Scientist: The surface to be covered belongs to a Pseudoalteromonas DNA binding protein. It is mostly helical, with a nonpolar patch and an acidic stretch.

The target sequence is MNTYVNKICETLKFERKRLGFSQEHFANLCGVTRGSQANYESGSRTPDADYLTAAIKAGCDLEFLFNGTRSKQLDEAALEDCIEILEDALVLAGRKLTAKQKARVICVLYDEYTDDGVELTAQSVVRHLRLVG

The starting 78-residue minibinder is SRSRERRRRRIRRRYERILRILLKYFLFELEEYRREMEELIRSGSGGEAELEAEFRRMVEWFRKLFQSLERAMQEELQ

Structure prediction before any mutation:
Amino acid sequence: MNTYVNKICETLKFERKRLGFSQEHFANLCGVTRGSQANYESGSRTPDADYLTAAIKAGCDLEFLFNGTRSKQLDEAALEDCIEILEDALVLAGRKLTAKQKARVICVLYDEYTDDGVELTAQSVVRHLRLVG
Amino acid sequence: SRSRERRRRRIRRRYERILRILLKYFLFELEEYRREMEELIRSGSGGEAELEAEFRRMVEWFRKLFQSLERAMQEELQ
Repeated sequence: MNTYVNKICETLKFERKRLGFSQEHFANLCGVTRGSQANYESGSRTPDADYLTAAIKAGCDLEFLFNGTRSKQLDEAALEDCIEILEDALVLAGRKLTAKQKARVICVLYDEYTDDGVELTAQSVVRHLRLVG
Repeated sequence: SRSRERRRRRIRRRYERILRILLKYFLFELEEYRREMEELIRSGSGGEAELEAEFRRMVEWFRKLFQSLERAMQEELQ
């Protein structure tokens, strides 16, 4: 019945390794013992809600944990932020871009903003615009 | 400020996406329970009470996870 919960052990191990954590370090991040972490990864112990919440906060992808695949969905809020930040930067720099140029810059900003966790500001984007062109 | 508003919006959107994913998998489990129960009844093989108990434990597990994630979101929004 609880198929996804019982199968998390393999995807959990994969996510820990992807994030670059040892069992001990990841266990500490999640507030459990290393032995408990090993039992979660072997499937001999079922993760509870507090553990999974901690794992998600440490960077585990919930959809991957449940399904073994990753969603490539657009993050609409991040896209809105990138558009607002770019427009603020263009005003600050006194520059104008064509719609096509804006689209290309937005794509680059979006990737940095969503994948790298980089905080983007109008000022940092202005420096970017000057270096690129 | 604009920066604080952007941060709060990102946090809400992140957790909303996580909760939608969680709901999706809960609905898959609900449909699996329906199918399994229907087959047990049709076959007359028995085990309905055990399947229902297992389902109730699964529902409680998801409920606790929904609650835990919502609390985490509220803490980050502070």

Colleague: All structures and binding effects here are computed, not measured. Each step alters the binder and is compared with the reference, the best design so far.

Scientist: What do E54V and A72G do?

Colleague: Computed binding goes down sharply. In the binder's second helix, Val54 keeps Glu54's contact with target Met1, while Gly72 loses alanine's faint touch on target Thr53 and Lys57. Such small contact changes explain little, but both new residues tend to weaken helices.

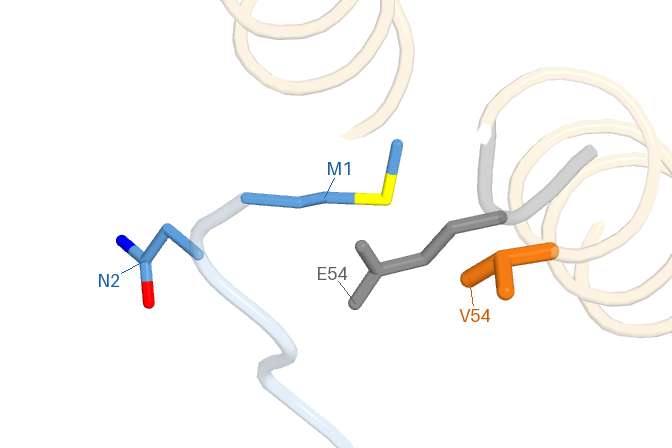
E54V near target Met1 and Asn2, with the old side chain gray, the new one orange and target residues blue. Dashes in these pictures mark polar contacts in a single prediction; the discussion ignores those that don't recur across predictions.

Scientist: And L22W with Y25R, in the first helix?

Colleague: The calculation strongly disfavors them and finds no reliable pose. In the reference, both positions rest on target Phe66, and Tyr25 also meets target Tyr4 and Asn67. Extra bulk or charge may disrupt this aromatic patch.

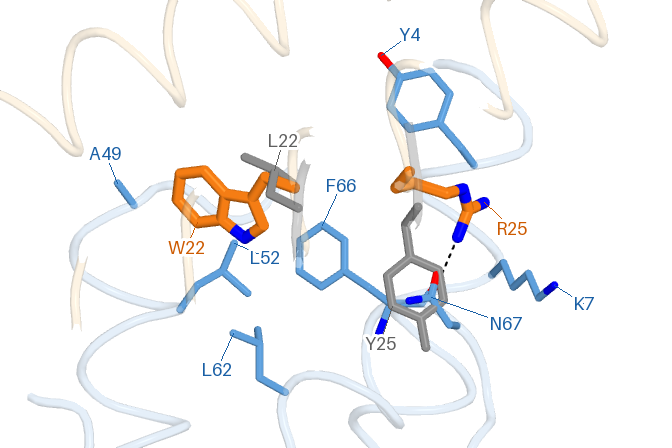
L22W and Y25R near target Tyr4, Phe66 and Asn67.

Scientist: How about R6P and L65F?

Colleague: Predicted affinity increases, making this the reference. Leu65 lies against target Ala49 and Leu52; Phe65 also reaches Ile56 and Leu62, plausibly filling the nonpolar patch better. Pro6 gives up arginine's salt bridges to target Glu84 and Asp88, so phenylalanine is the likelier contributor, though it isn't isolated.

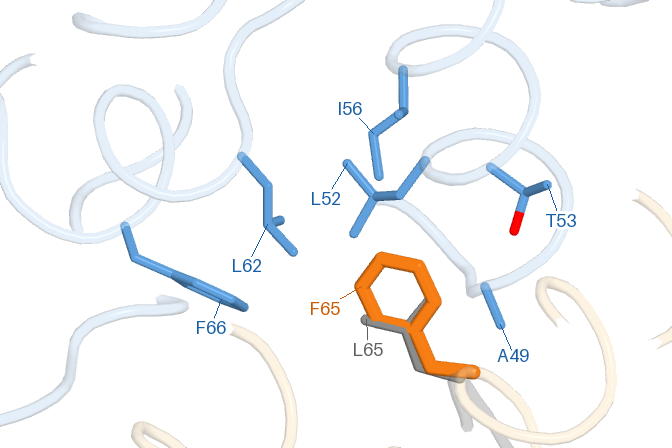
L65F among target Ala49, Leu52, Ile56 and Leu62.

Scientist: What happens with I21K and W61N?

Colleague: The modelled interface deteriorates badly, leaving no dependable pose. The reference's Ile21 packs against target Leu62 and Glu63, while its Trp61 covers target Val5, Leu52 and Phe66 and hydrogen-bonds to the Pro47 backbone. Polar replacements probably forfeit much of that burial.

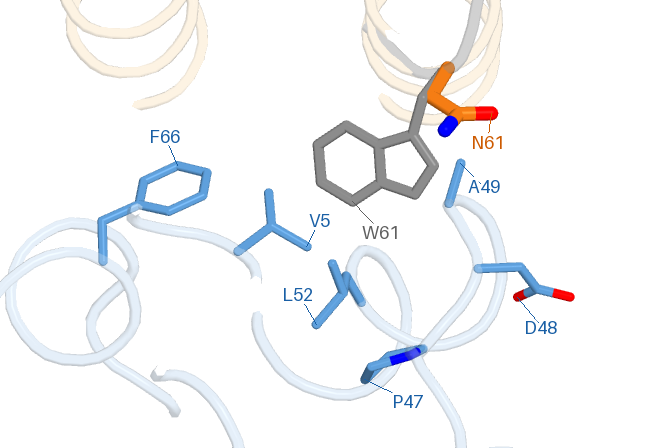
W61N, laid onto the reference pose, near target Val5, Pro47, Leu52 and Phe66.

Scientist: What about R9K and F65Y?

Colleague: They are predicted to diminish binding greatly, and the binder's placement becomes uncertain. Lysine keeps the charge that binder Arg9 pairs with target Glu84. Tyrosine adds a hydroxyl to a ring in nonpolar surroundings, perhaps the costlier change.

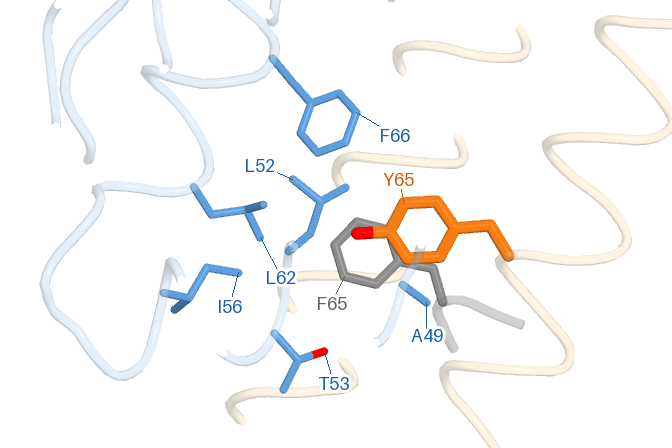
F65Y near target Leu52, Ile56 and Leu62.

Scientist: And I18L together with F65Q?

Colleague: Predicted affinity decreases steeply, without a trustworthy pose. Leucine is a mild replacement for the isoleucine on target Ile56. Glutamine swaps the ring for a polar amide, which may suit the nonpolar patch poorly.

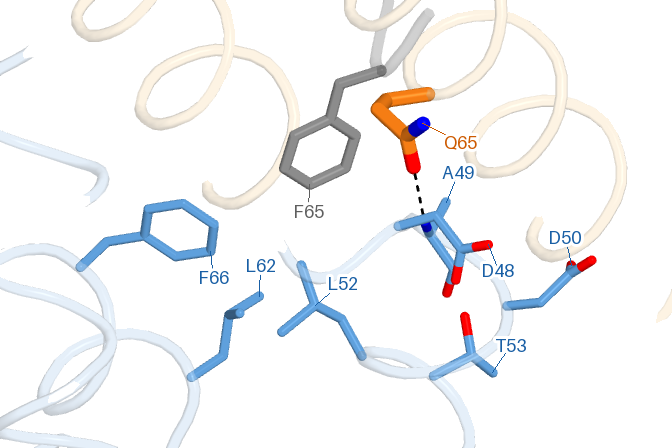
F65Q near target Ala49, Leu52 and Leu62.

Scientist: How do Y25H and F28M fare?

Colleague: Computed binding is essentially unchanged, so the reference stays. His25 loses tyrosine's contact with target Asn67 but still packs against Tyr4 and Phe66, and hydrogen-bonds to Tyr4 and Glu63. Met28 only grazes target Tyr4, suggesting that Phe28's firmer packing there is dispensable.

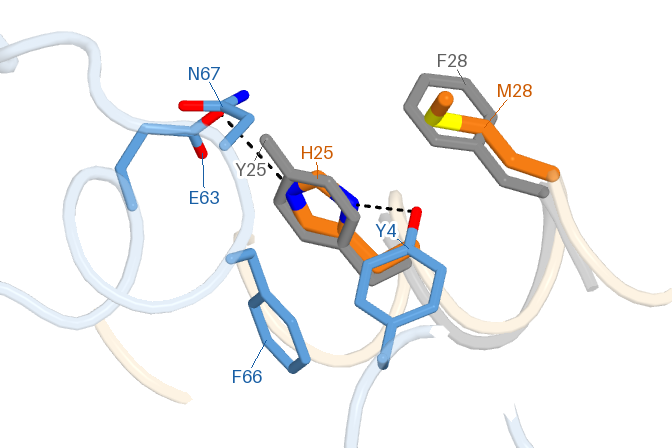
Y25H and F28M near target Tyr4, Glu63, Phe66 and Asn67.

Scientist: What comes of L22F and E76L?

Colleague: They are heavily disfavored by the calculation, with no convincing pose. Binder Glu76 hardly reaches target Lys57, whereas binder Leu22 sits against target Phe66. As with tryptophan, a ring at 22 may be too bulky.

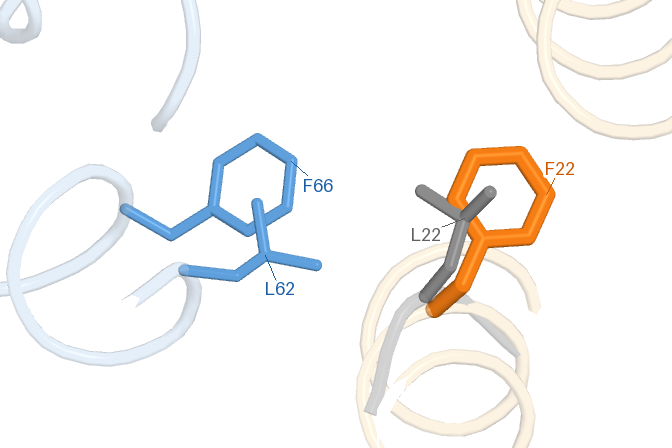
L22F, laid onto the reference pose, beside target Leu62 and Phe66.

Scientist: And Y15G with L22I?

Colleague: Computed binding goes down a long way. Ile22 contacts target Leu62 instead of Phe66, so shape may matter as well as size. Gly15 loses only tyrosine's marginal contact with target Lys57, but could loosen the first helix.

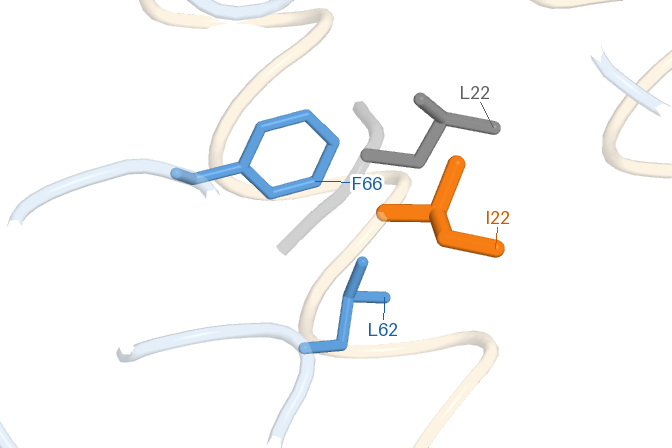
L22I beside target Leu62 and Phe66.

Scientist: What about P6R and I18L?

Colleague: The modelled interface improves, and both substitutions enter the reference. Leu18 keeps target Ile56 and adds Leu62. Unlike proline, Arg6 packs against target Asp81 and Ile85, and binder Arg2 regains a salt bridge to target Asp88. Either substitution could be responsible, and the earlier loss with I18L now points toward F65Q.

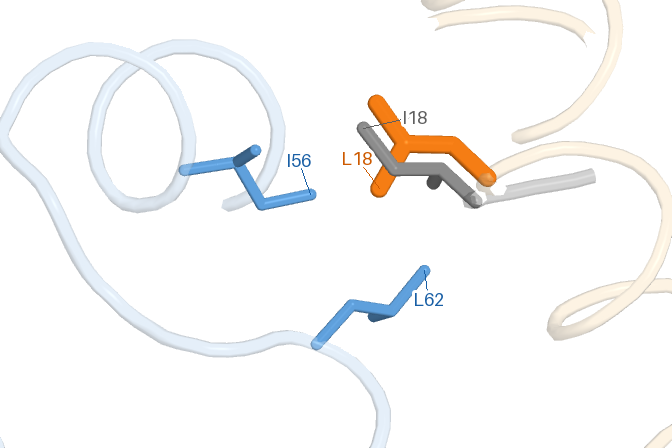
I18L beside target Ile56 and Leu62.

Scientist: How about E29S and E54D?

Colleague: The pair is predicted to boost binding and becomes the reference. Ser29 hydrogen-bonds to target Asn2, replacing glutamate's bond to the Tyr4 backbone, and binder Glu32 gains hydrogen bonds to target Thr3. Asp54 lets go of target Met1. The smaller serine may let the target's N-terminus settle more snugly.

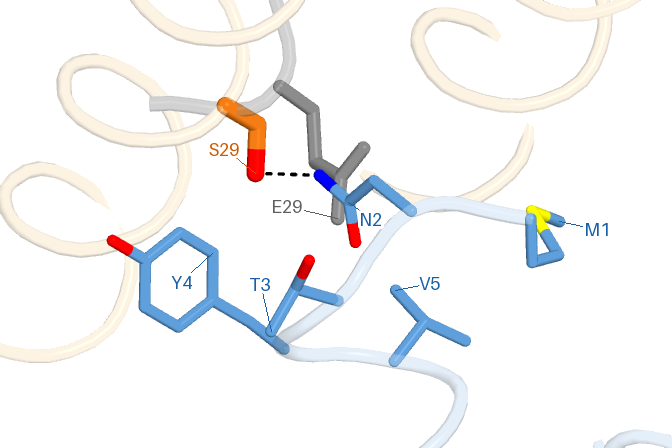
E29S near target Asn2, Thr3 and Tyr4.

Scientist: What do F28L and A72S do?

Colleague: Predicted affinity holds level, and neither is kept. Leu28 packs against target Tyr4 as phenylalanine does, and Ser72, like alanine, just brushes target Thr53 and Lys57. Both positions seem tolerant of these modest changes.

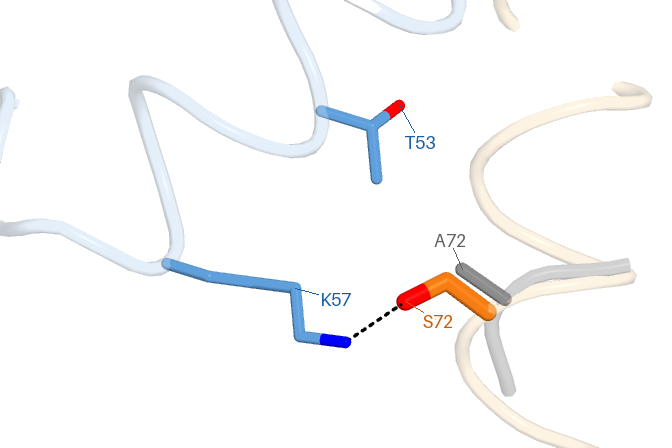
A72S near target Thr53 and Lys57.

Scientist: And R6H plus Y25L?

Colleague: The modelled interface deteriorates markedly. His6 keeps target Ile85 but loses arginine's salt bridges to Glu84 and Asp88. Leu25 retains only target Phe66, shedding Tyr4, Asn67 and the Glu63 hydrogen bond. Since histidine is tolerated at 25, that position may need a ring that can hydrogen-bond.

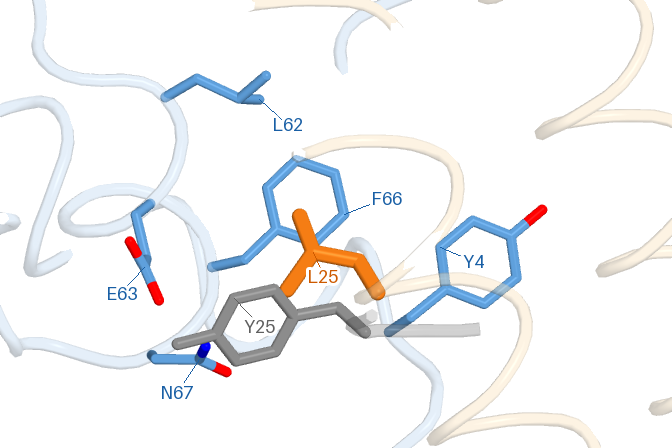
Y25L near target Tyr4, Glu63, Phe66 and Asn67.

Scientist: What happens with F62L and L69M?

Colleague: Predicted affinity decreases greatly. Binder Phe62 packs against target Val5 and Phe66, but leucine scarcely reaches Phe66. Met69 likewise weakens leucine's contact with target Thr53. Binder Leu18 and Tyr25 also lose contacts, suggesting that the packing loosens more widely.

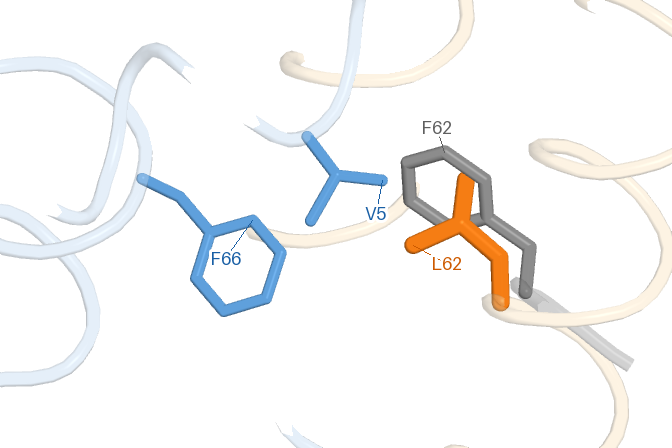
F62L near target Val5 and Phe66.

Scientist: How do R9E and K24P fare?

Colleague: The calculation disfavors them by a wide margin. The binder loses salt bridges from Arg9 to target Glu84 and from Lys24 to target Glu63. Glutamate may be repelled, and a mid-helix proline may distort the backbone, which would fit neighboring Tyr25 losing target Glu63 and Asn67.

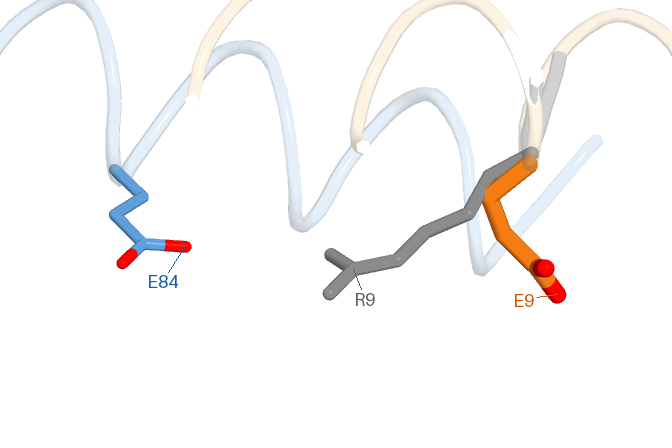
R9E near target Glu84.

Scientist: What about E32R and F65L?

Colleague: Computed binding goes down substantially. Arg32 loses glutamate's hydrogen bonds to target Thr3, and binder Ser29 loses target Asn2. Leu65 touches target Ala49 and Leu52 but no longer Ile56 or Leu62. Features of two earlier gains vanish together, so their shares are unclear.

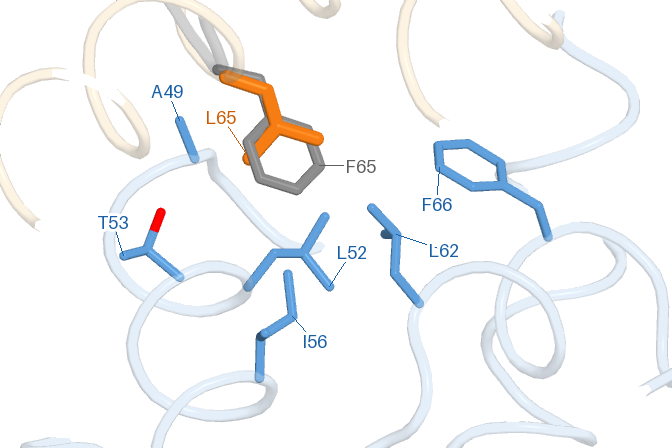
F65L among target Ala49, Leu52, Ile56 and Leu62.

Scientist: And R6D with E75D?

Colleague: Predicted affinity barely moves, and the reference stands. Asp6 loses all of arginine's contacts, including the bridges to target Glu84 and Asp88, while Asp75 loses a faint touch on target Lys57. Binder Arg13 gains target Ala78 and Tyr113, perhaps compensating. Arg6 thus looks dispensable, making Y25L the likelier cause of the loss seen alongside R6H.

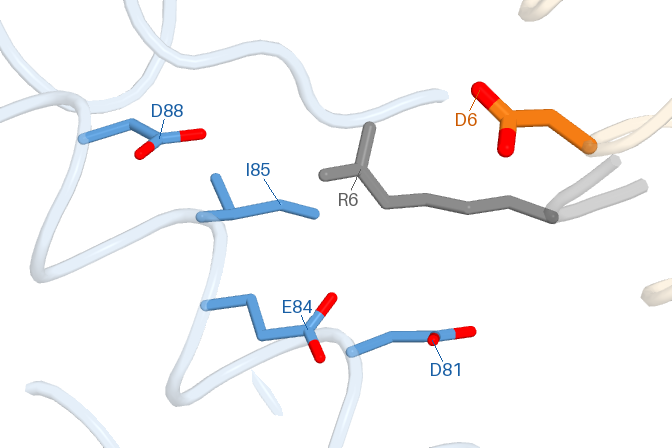
R6D near target Asp81, Glu84, Ile85 and Asp88.

Scientist: Which design comes out best overall?

Colleague: The one carrying I18L, E29S, E54D and L65F, with Arg6 restored. Its modelled interface is confident, and its predicted binding is far better than the starting design's.

Its sequence is SRSRERRRRRIRRRYERLLRILLKYFLFSLEEYRREMEELIRSGSGGEAELEADFRRMVEWFRKFFQSLERAMQEELQ

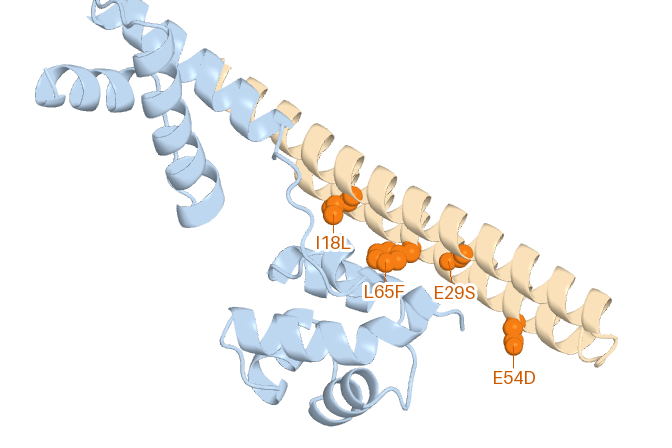
The whole final complex, with the target pale blue, the binder pale orange and side chains that differ from the start as orange spheres.

Scientist: So what does this target want from a binder?

Colleague: Substitutions come in pairs, so individual roles are inferred. The predictions favor a fitted nonpolar core over target Val5, Leu52, Ile56, Leu62 and Phe66, made from binder Leu18, Ile21, Leu22, Trp61, Phe62 and Phe65. Around it, they favor a hydrogen-bonding ring at binder position 25, Ser29 and Glu32 against target Asn2 and Thr3, and positive charges at 9 and 24 facing target Glu84 and Glu63. Binder positions 6 and 28 allow more variety. The predictions argue against polar or smaller residues in the core, rings or isoleucine at 22, and glycine or proline well inside the helices.